# Side-chain changes in a minibinder against a flavodoxin-like protein

The target is a flavodoxin-like domain-containing protein from Oceanospirillales, and the sequence here may cover just one domain of it. The binding site is a mostly helical patch with loops alongside.

Target sequence: MAQIKIVVGSTYGNASQIAEDCAEQLQKMGHETDFLSEPTYEQVIDKPDVILICTSTVGQGEVPTNLMPLYCKLKDHQPDFSQVRFGLIALGDSSYETYAEGGKLMNELMRDLNAKPVGQALFIDSCETPDPDEAAASWVDEWSTKL

Starting minibinder, 94 residues: SLIGREQSRRYDEAAEKVYAKYKKAYEAGKITDDEFMVVRLLISYVGKGVGELSNGTLDAMIPLLEWLLEKPAFKDDEDVKAMKEALEIILANN

The binder uses its second and third helices to cover target Thr65, Met68, Pro69, Tyr71 and Cys72, with charged Glu62, Lys75 and Asp76 around them. All structures and outcomes here are computed rather than measured, so read every effect on binding as a prediction.

Each candidate is made from and compared with the baseline, meaning the best design so far.

## 1. Lys71 to Leu

Binder Lys71 sits in a loop and forms a salt bridge with target Asp76. With Leu there, the complex is predicted to be much looser than the baseline's.

The candidate finds no reliable docking position. Leucine cannot pair with a carboxylate, so the missing salt bridge is a likely cause. Lys71 stays.

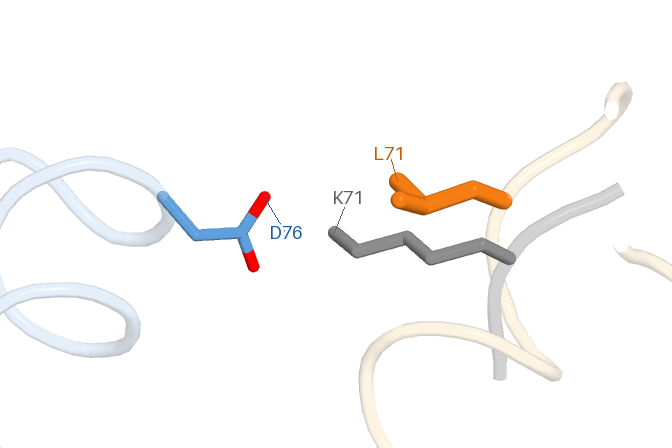
Binder Lys71 to Leu near target Asp76, with the old side chain in gray, the new one in orange and target residues in blue. Each close-up shows one of several predicted models, with close polar atoms joined by dashes; only those that persist from model to model count as bonds in the text.

## 2. Lys71 to Ile

The same binder lysine, partner of target Asp76, now becomes isoleucine. The prediction marks this as a far worse binder.

Its placement on the target is uncertain. Ile branches differently from Leu but is equally uncharged, which suggests that the trouble lies in chemistry more than shape. The baseline holds.

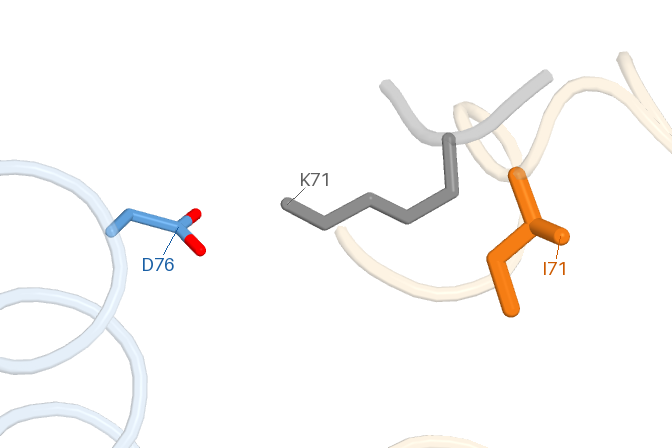
Binder Lys71 to Ile, overlaid on the baseline pose, beside target Asp76.

## 3. Asp34 to Leu

Binder Asp34, on helix 2, rests against target Lys75 and forms a salt bridge with it. Leu is predicted to enhance affinity over the baseline.

Leu34 still touches Lys75 and also reaches target Tyr71 and Cys72. Elsewhere, binder Arg40 gains a hydrogen bond to target Gln60, and binder Thr57 meets target Thr65. Binder Leu41 moves from target Thr65 to Glu62, while binder Met37 leaves target Tyr71. Broader nonpolar packing probably outweighs the lost charge pair. Leu34 is carried forward.

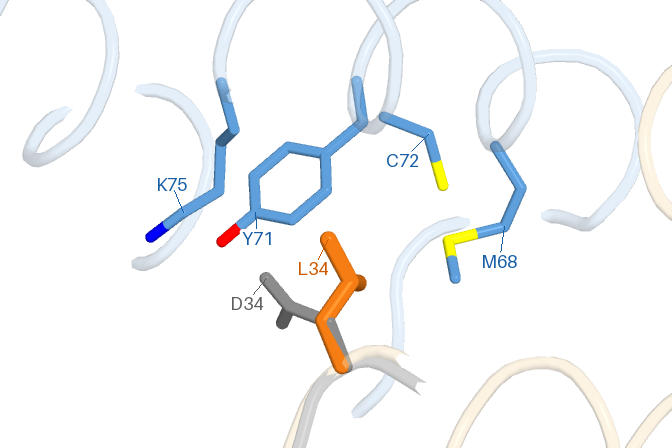
Binder Asp34 to Leu, with target Met68, Tyr71, Cys72 and Lys75.

## 4. Val38 to Tyr

Binder Val38, on helix 2, only grazes target Met68 and Cys72. The complex bearing Tyr is expected to be far looser than the baseline's.

No dependable binding arrangement emerges. One plausible reading is that the gap beside valine is too small for an aromatic ring. Val38 is kept.

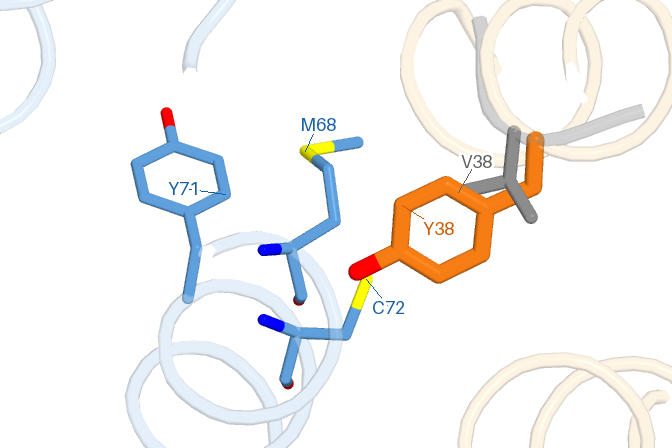
Binder Val38 to Tyr, overlaid on the baseline pose, with target Met68, Tyr71 and Cys72.

## 5. Leu64 to Arg

Binder Leu64, on helix 3, lies against target Met68 and Pro69. Arg here makes for a much worse predicted binder.

The model cannot place it with confidence. Burying a charge against methionine and proline is probably costly, since neither replaces the water it must shed. Leu64 remains.

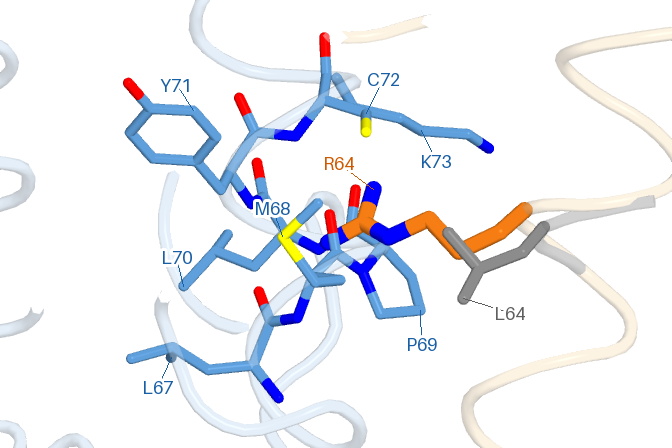
Binder Leu64 to Arg, overlaid on the baseline pose, near target Met68, Pro69 and Cys72.

## 6. Leu34 to Arg

Binder Leu34 contacts target Tyr71, Cys72 and Lys75. Changing it to Arg is predicted to reduce affinity sharply.

There is no trustworthy pose to inspect. Arginine would bring a positive charge to Lys75 and may also spoil the nonpolar fit. Leu34 stays.

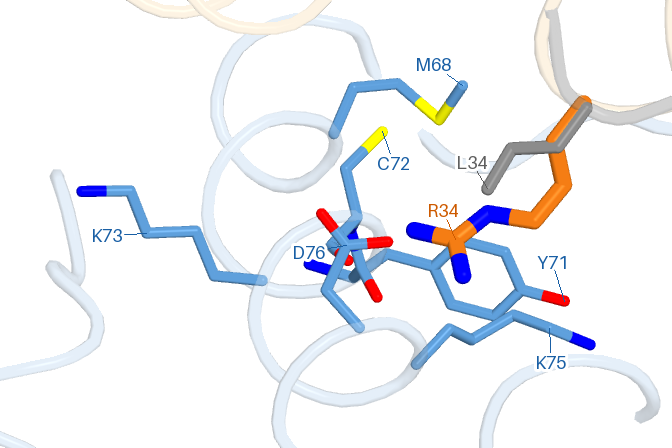
Binder Leu34 to Arg, overlaid on the baseline pose, near target Tyr71, Cys72 and Lys75.

## 7. Trp67 to Leu

Binder Trp67, on helix 3, covers target Cys72 and Asp76 and hydrogen-bonds to the latter. With Leu, the modeled complex is likely much looser.

The docking becomes uncertain. Leucine has neither the broad ring nor the hydrogen-bond donor of tryptophan, and either loss could matter. Trp67 is retained.

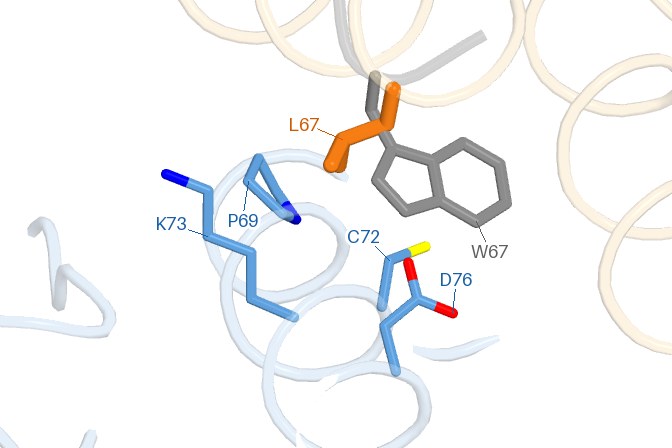
Binder Trp67 to Leu, with target Pro69, Cys72, Lys73 and Asp76.

## 8. Asn55 to Asp

Binder Asn55, on helix 3, just brushes target Glu38. Asp comes out as a probably neutral change in predicted binding.

Asp55 has no consistent target partner. Binder Leu41 regains target Thr65, while binder Arg40 loses its hydrogen bond to target Gln60. The position seems too peripheral for this swap to matter, and the baseline keeps Asn55.

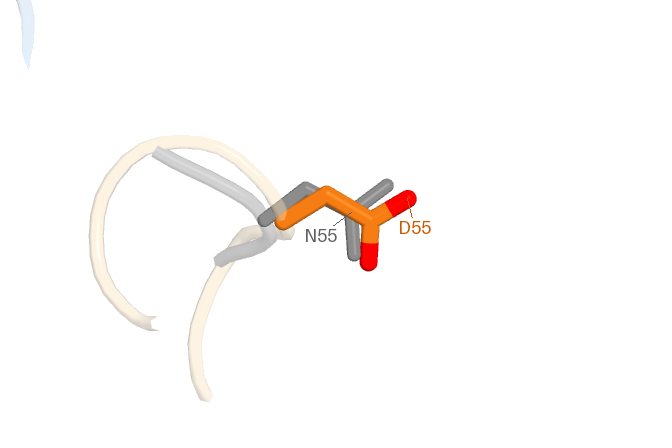
Binder Asn55 to Asp, with no target residue near enough to draw.

## 9. Lys71 to Gly

This change removes the binder side chain that pairs with target Asp76. It is predicted to reduce affinity greatly.

Gly71 makes no lasting target contact, the binder shifts, and its Arg40 loses the hydrogen bond to target Gln60. Extra loop flexibility may contribute, but the lost positive charge is what Gly, Leu and Ile share. Lys71 stays.

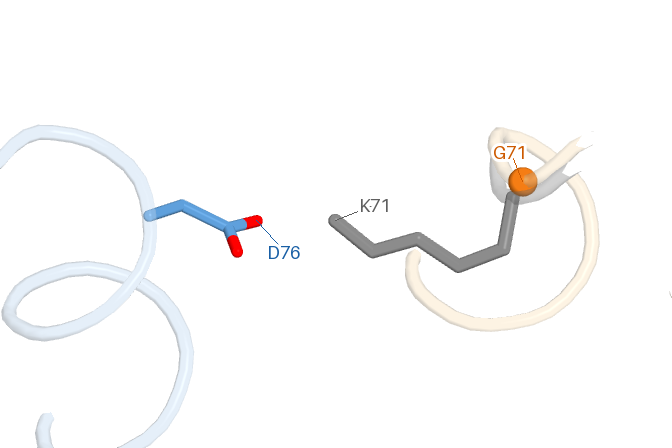
Binder Lys71 to Gly, beside target Asp76.

## 10. Leu41 to Lys

Binder Leu41, on helix 2, touches target Glu62 and Met68. The complex bearing Lys is predicted to be tighter than the baseline's.

Lys41 keeps the Met68 contact and forms a salt bridge with Glu62. A carbon chain with a polar tip may suit this border between nonpolar and charged surface, though that does not establish the bridge itself as the cause. Lys41 enters the baseline.

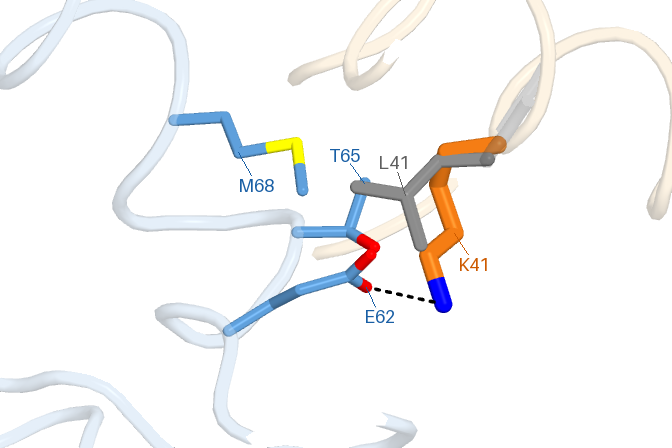
Binder Leu41 to Lys, with target Glu62, Thr65 and Met68.

## 11. Ala60 to Ser

Binder Ala60, on helix 3, nestles against target Thr65 and Pro69. The serine version is computed to be a worse binder.

Ser60 keeps both contacts and adds a hydrogen bond to the Thr65 backbone, while binder Val38 settles against target Met68. These contacts don't explain the decline. Perhaps the new bond fails to repay the cost of taking a hydroxyl out of water. Ala60 is kept.

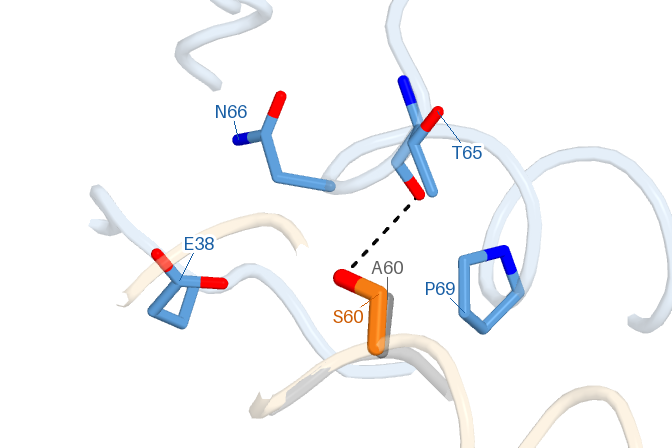
Binder Ala60 to Ser, with target Glu38, Thr65, Asn66 and Pro69.

## 12. Ser54 to Asp

Binder Ser54, in a loop, makes glancing contact with target Thr11. Asp is predicted to preserve affinity.

Asp54 only skims target Ser10 and Thr11, and binder Val38 gains contact with target Met68. The added charge probably stays in water. The baseline is unchanged.

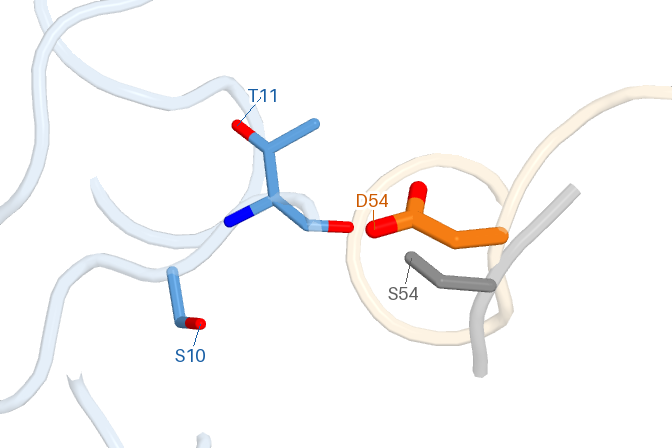
Binder Ser54 to Asp, near target Ser10 and Thr11.

## 13. Asn55 to Arg and Leu64 to Tyr

Both changes fall on binder helix 3, where Asn55 currently has no stable target contact and Leu64 meets target Met68 and Pro69. Together they are expected to give a far looser complex.

No convincing pose results. Tyrosine may crowd the center of the interface, but neither change is tested alone, so the loss cannot be assigned. Both are dropped.

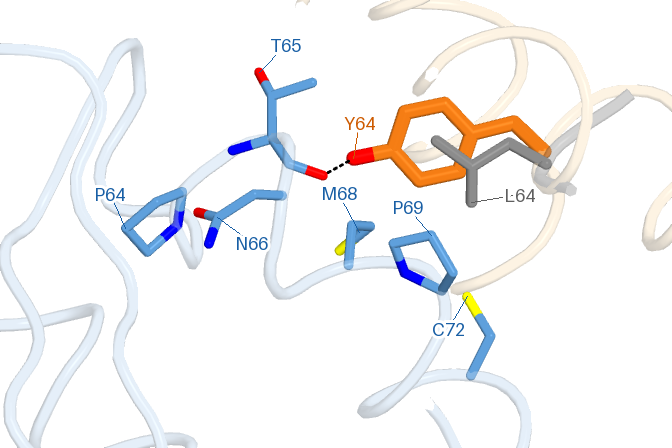
Binder Leu64 to Tyr, near target Thr65, Met68, Pro69 and Cys72.

## 14. Leu64 to Val

Binder Leu64, over target Met68 and Pro69, becomes a shorter hydrophobic residue. The prediction is a much worse binder.

Val64 still touches both partners, but binder Ala60 loses target Pro69. Binder Asp59 also no longer sits near the like charge of target Glu38, which would ordinarily help. Leucine's reach and shape probably help seat this helix, although the contacts only partly explain so large an effect. Leu64 stays.

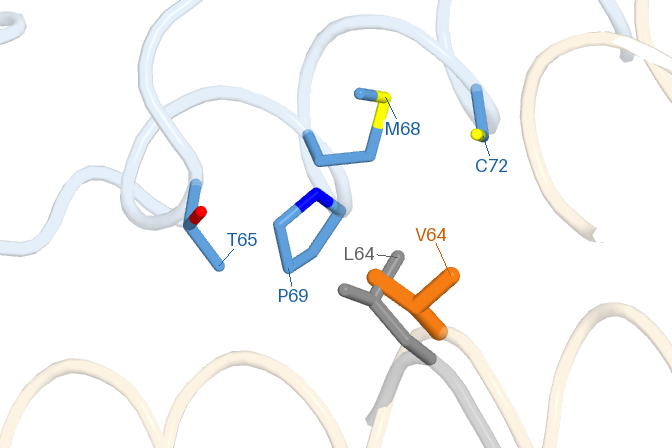
Binder Leu64 to Val, with target Thr65, Met68, Pro69 and Cys72.

## 15. Trp67 to Ser

Binder Trp67 rests on target Cys72 and hydrogen-bonds to target Asp76. Ser is predicted to reduce affinity severely.

Ser67 holds no steady contact. Binder Met37 loses target Glu62, and binder Tyr45 and Thr57 lose their packing against target Thr65, although binder Lys41 gains a hydrogen bond to the backbone of target Val63. Taken with the Leu result, this suggests that the site favors bulk and a donor together. Trp67 remains.

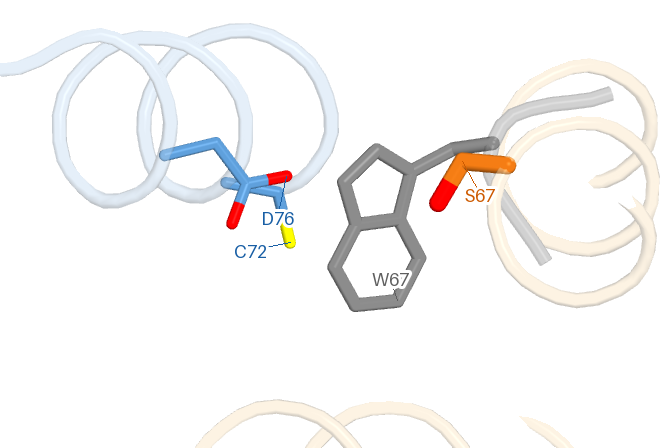
Binder Trp67 to Ser, with target Cys72 and Asp76.

## 16. Lys41 to Glu

Binder Lys41 pairs with target Glu62 and leans on target Met68. With its charge reversed, the complex is predicted to be about as tight as the baseline's.

Glu41 sits near the like-charged Glu62, but touches target Thr65 and Met68 and hydrogen-bonds to Thr65. Binder Arg40 also meets target Gln60. These gains may offset the repulsion, so the salt bridge appears replaceable. The baseline keeps Lys41.

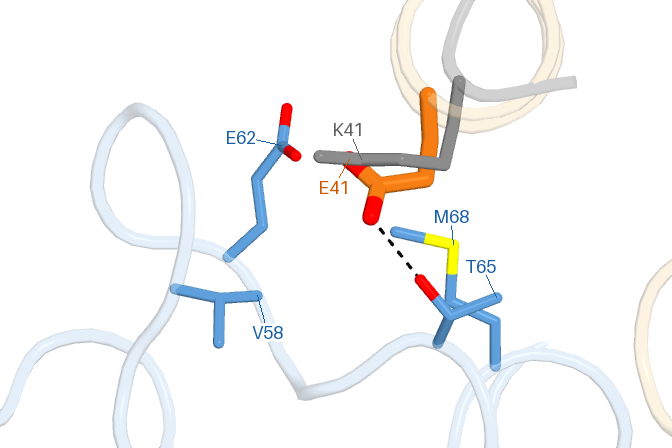
Binder Lys41 to Glu, with target Val58, Glu62, Thr65 and Met68.

## 17. Pro63 to Ala

Binder Pro63, within helix 3, contacts target Pro69. Ala gives a better predicted binder.

Ala63 keeps that contact, and binder Thr57 loses target Thr65, so the contacts offer no explanation. Alanine restores a backbone NH that proline lacks, which may steady the helix. Ala63 is carried forward.

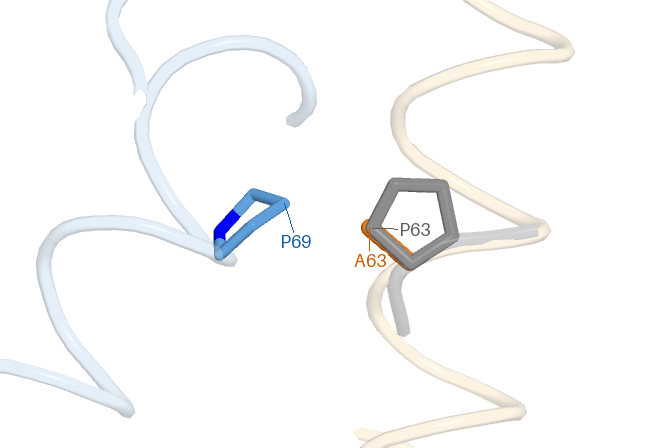
Binder Pro63 to Ala, beside target Pro69.

## 18. Lys41 to Leu and Asp59 to Arg

Binder Lys41 bridges to target Glu62 and touches target Met68, while binder Asp59, on helix 3, has no regular target partner. The two changes together are predicted to enhance affinity.

Leu41 lies against target Thr65 and Met68, Arg59 forms a salt bridge with target Glu38, and binder Met37 loses contact with target Tyr71. Since Lys41 outranks Leu in candidate 10, Arg59 is a tempting explanation, but no candidate isolates it. Both changes are kept.

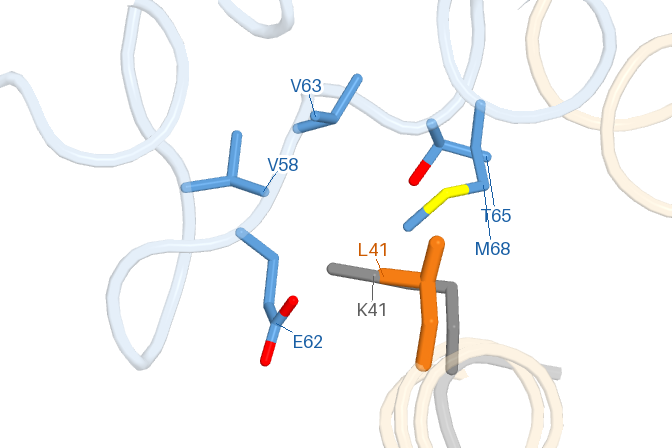
Binder Lys41 to Leu, near target Glu62, Thr65 and Met68.

## What the predictions favor

Candidate 18 is the best design overall, with far better predicted binding than the start. Its net changes are Asp34 to Leu, Asp59 to Arg and Pro63 to Ala.

Final sequence: SLIGREQSRRYDEAAEKVYAKYKKAYEAGKITDLEFMVVRLLISYVGKGVGELSNGTLRAMIALLEWLLEKPAFKDDEDVKAMKEALEIILANN

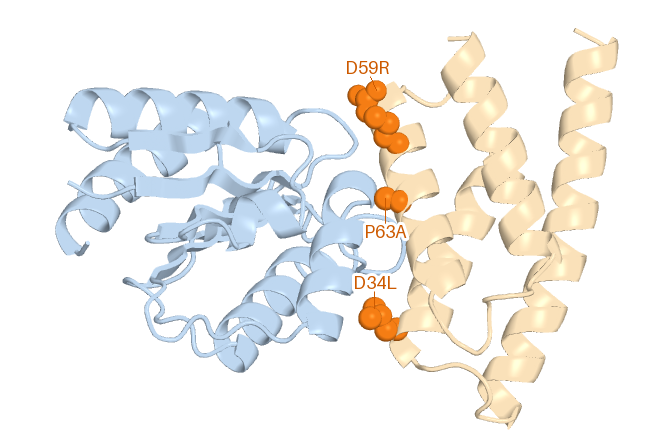
The final complex, with the target in pale blue, the binder in pale orange and side chains that differ from the start as orange spheres.

The predictions favor a closely fitted nonpolar center. Binder Leu64 covers target Met68 and Pro69, supported by Met37 and Val38, while binder Leu34 meets target Tyr71, Cys72 and Lys75. Small, helix-friendly alanines suit binder positions 60 and 63, and binder Tyr45 adds a hydrogen bond to target Thr65.

At the rim, they favor partners for the target's acidic residues, above all binder Trp67 and Lys71 at target Asp76. Binder Arg40 pairs with target Glu62, and binder Arg59 with target Glu38, though neither is tested alone. Binder position 41 accommodates Leu, Lys or Glu, and Asp at 54 or 55 makes little difference.

On the binder, the predictions argue against charge at 34 or 64, a shorter side chain at 64, a bulky ring at 38, a hydroxyl at 60, proline at 63, and giving up either Trp67 or Lys71.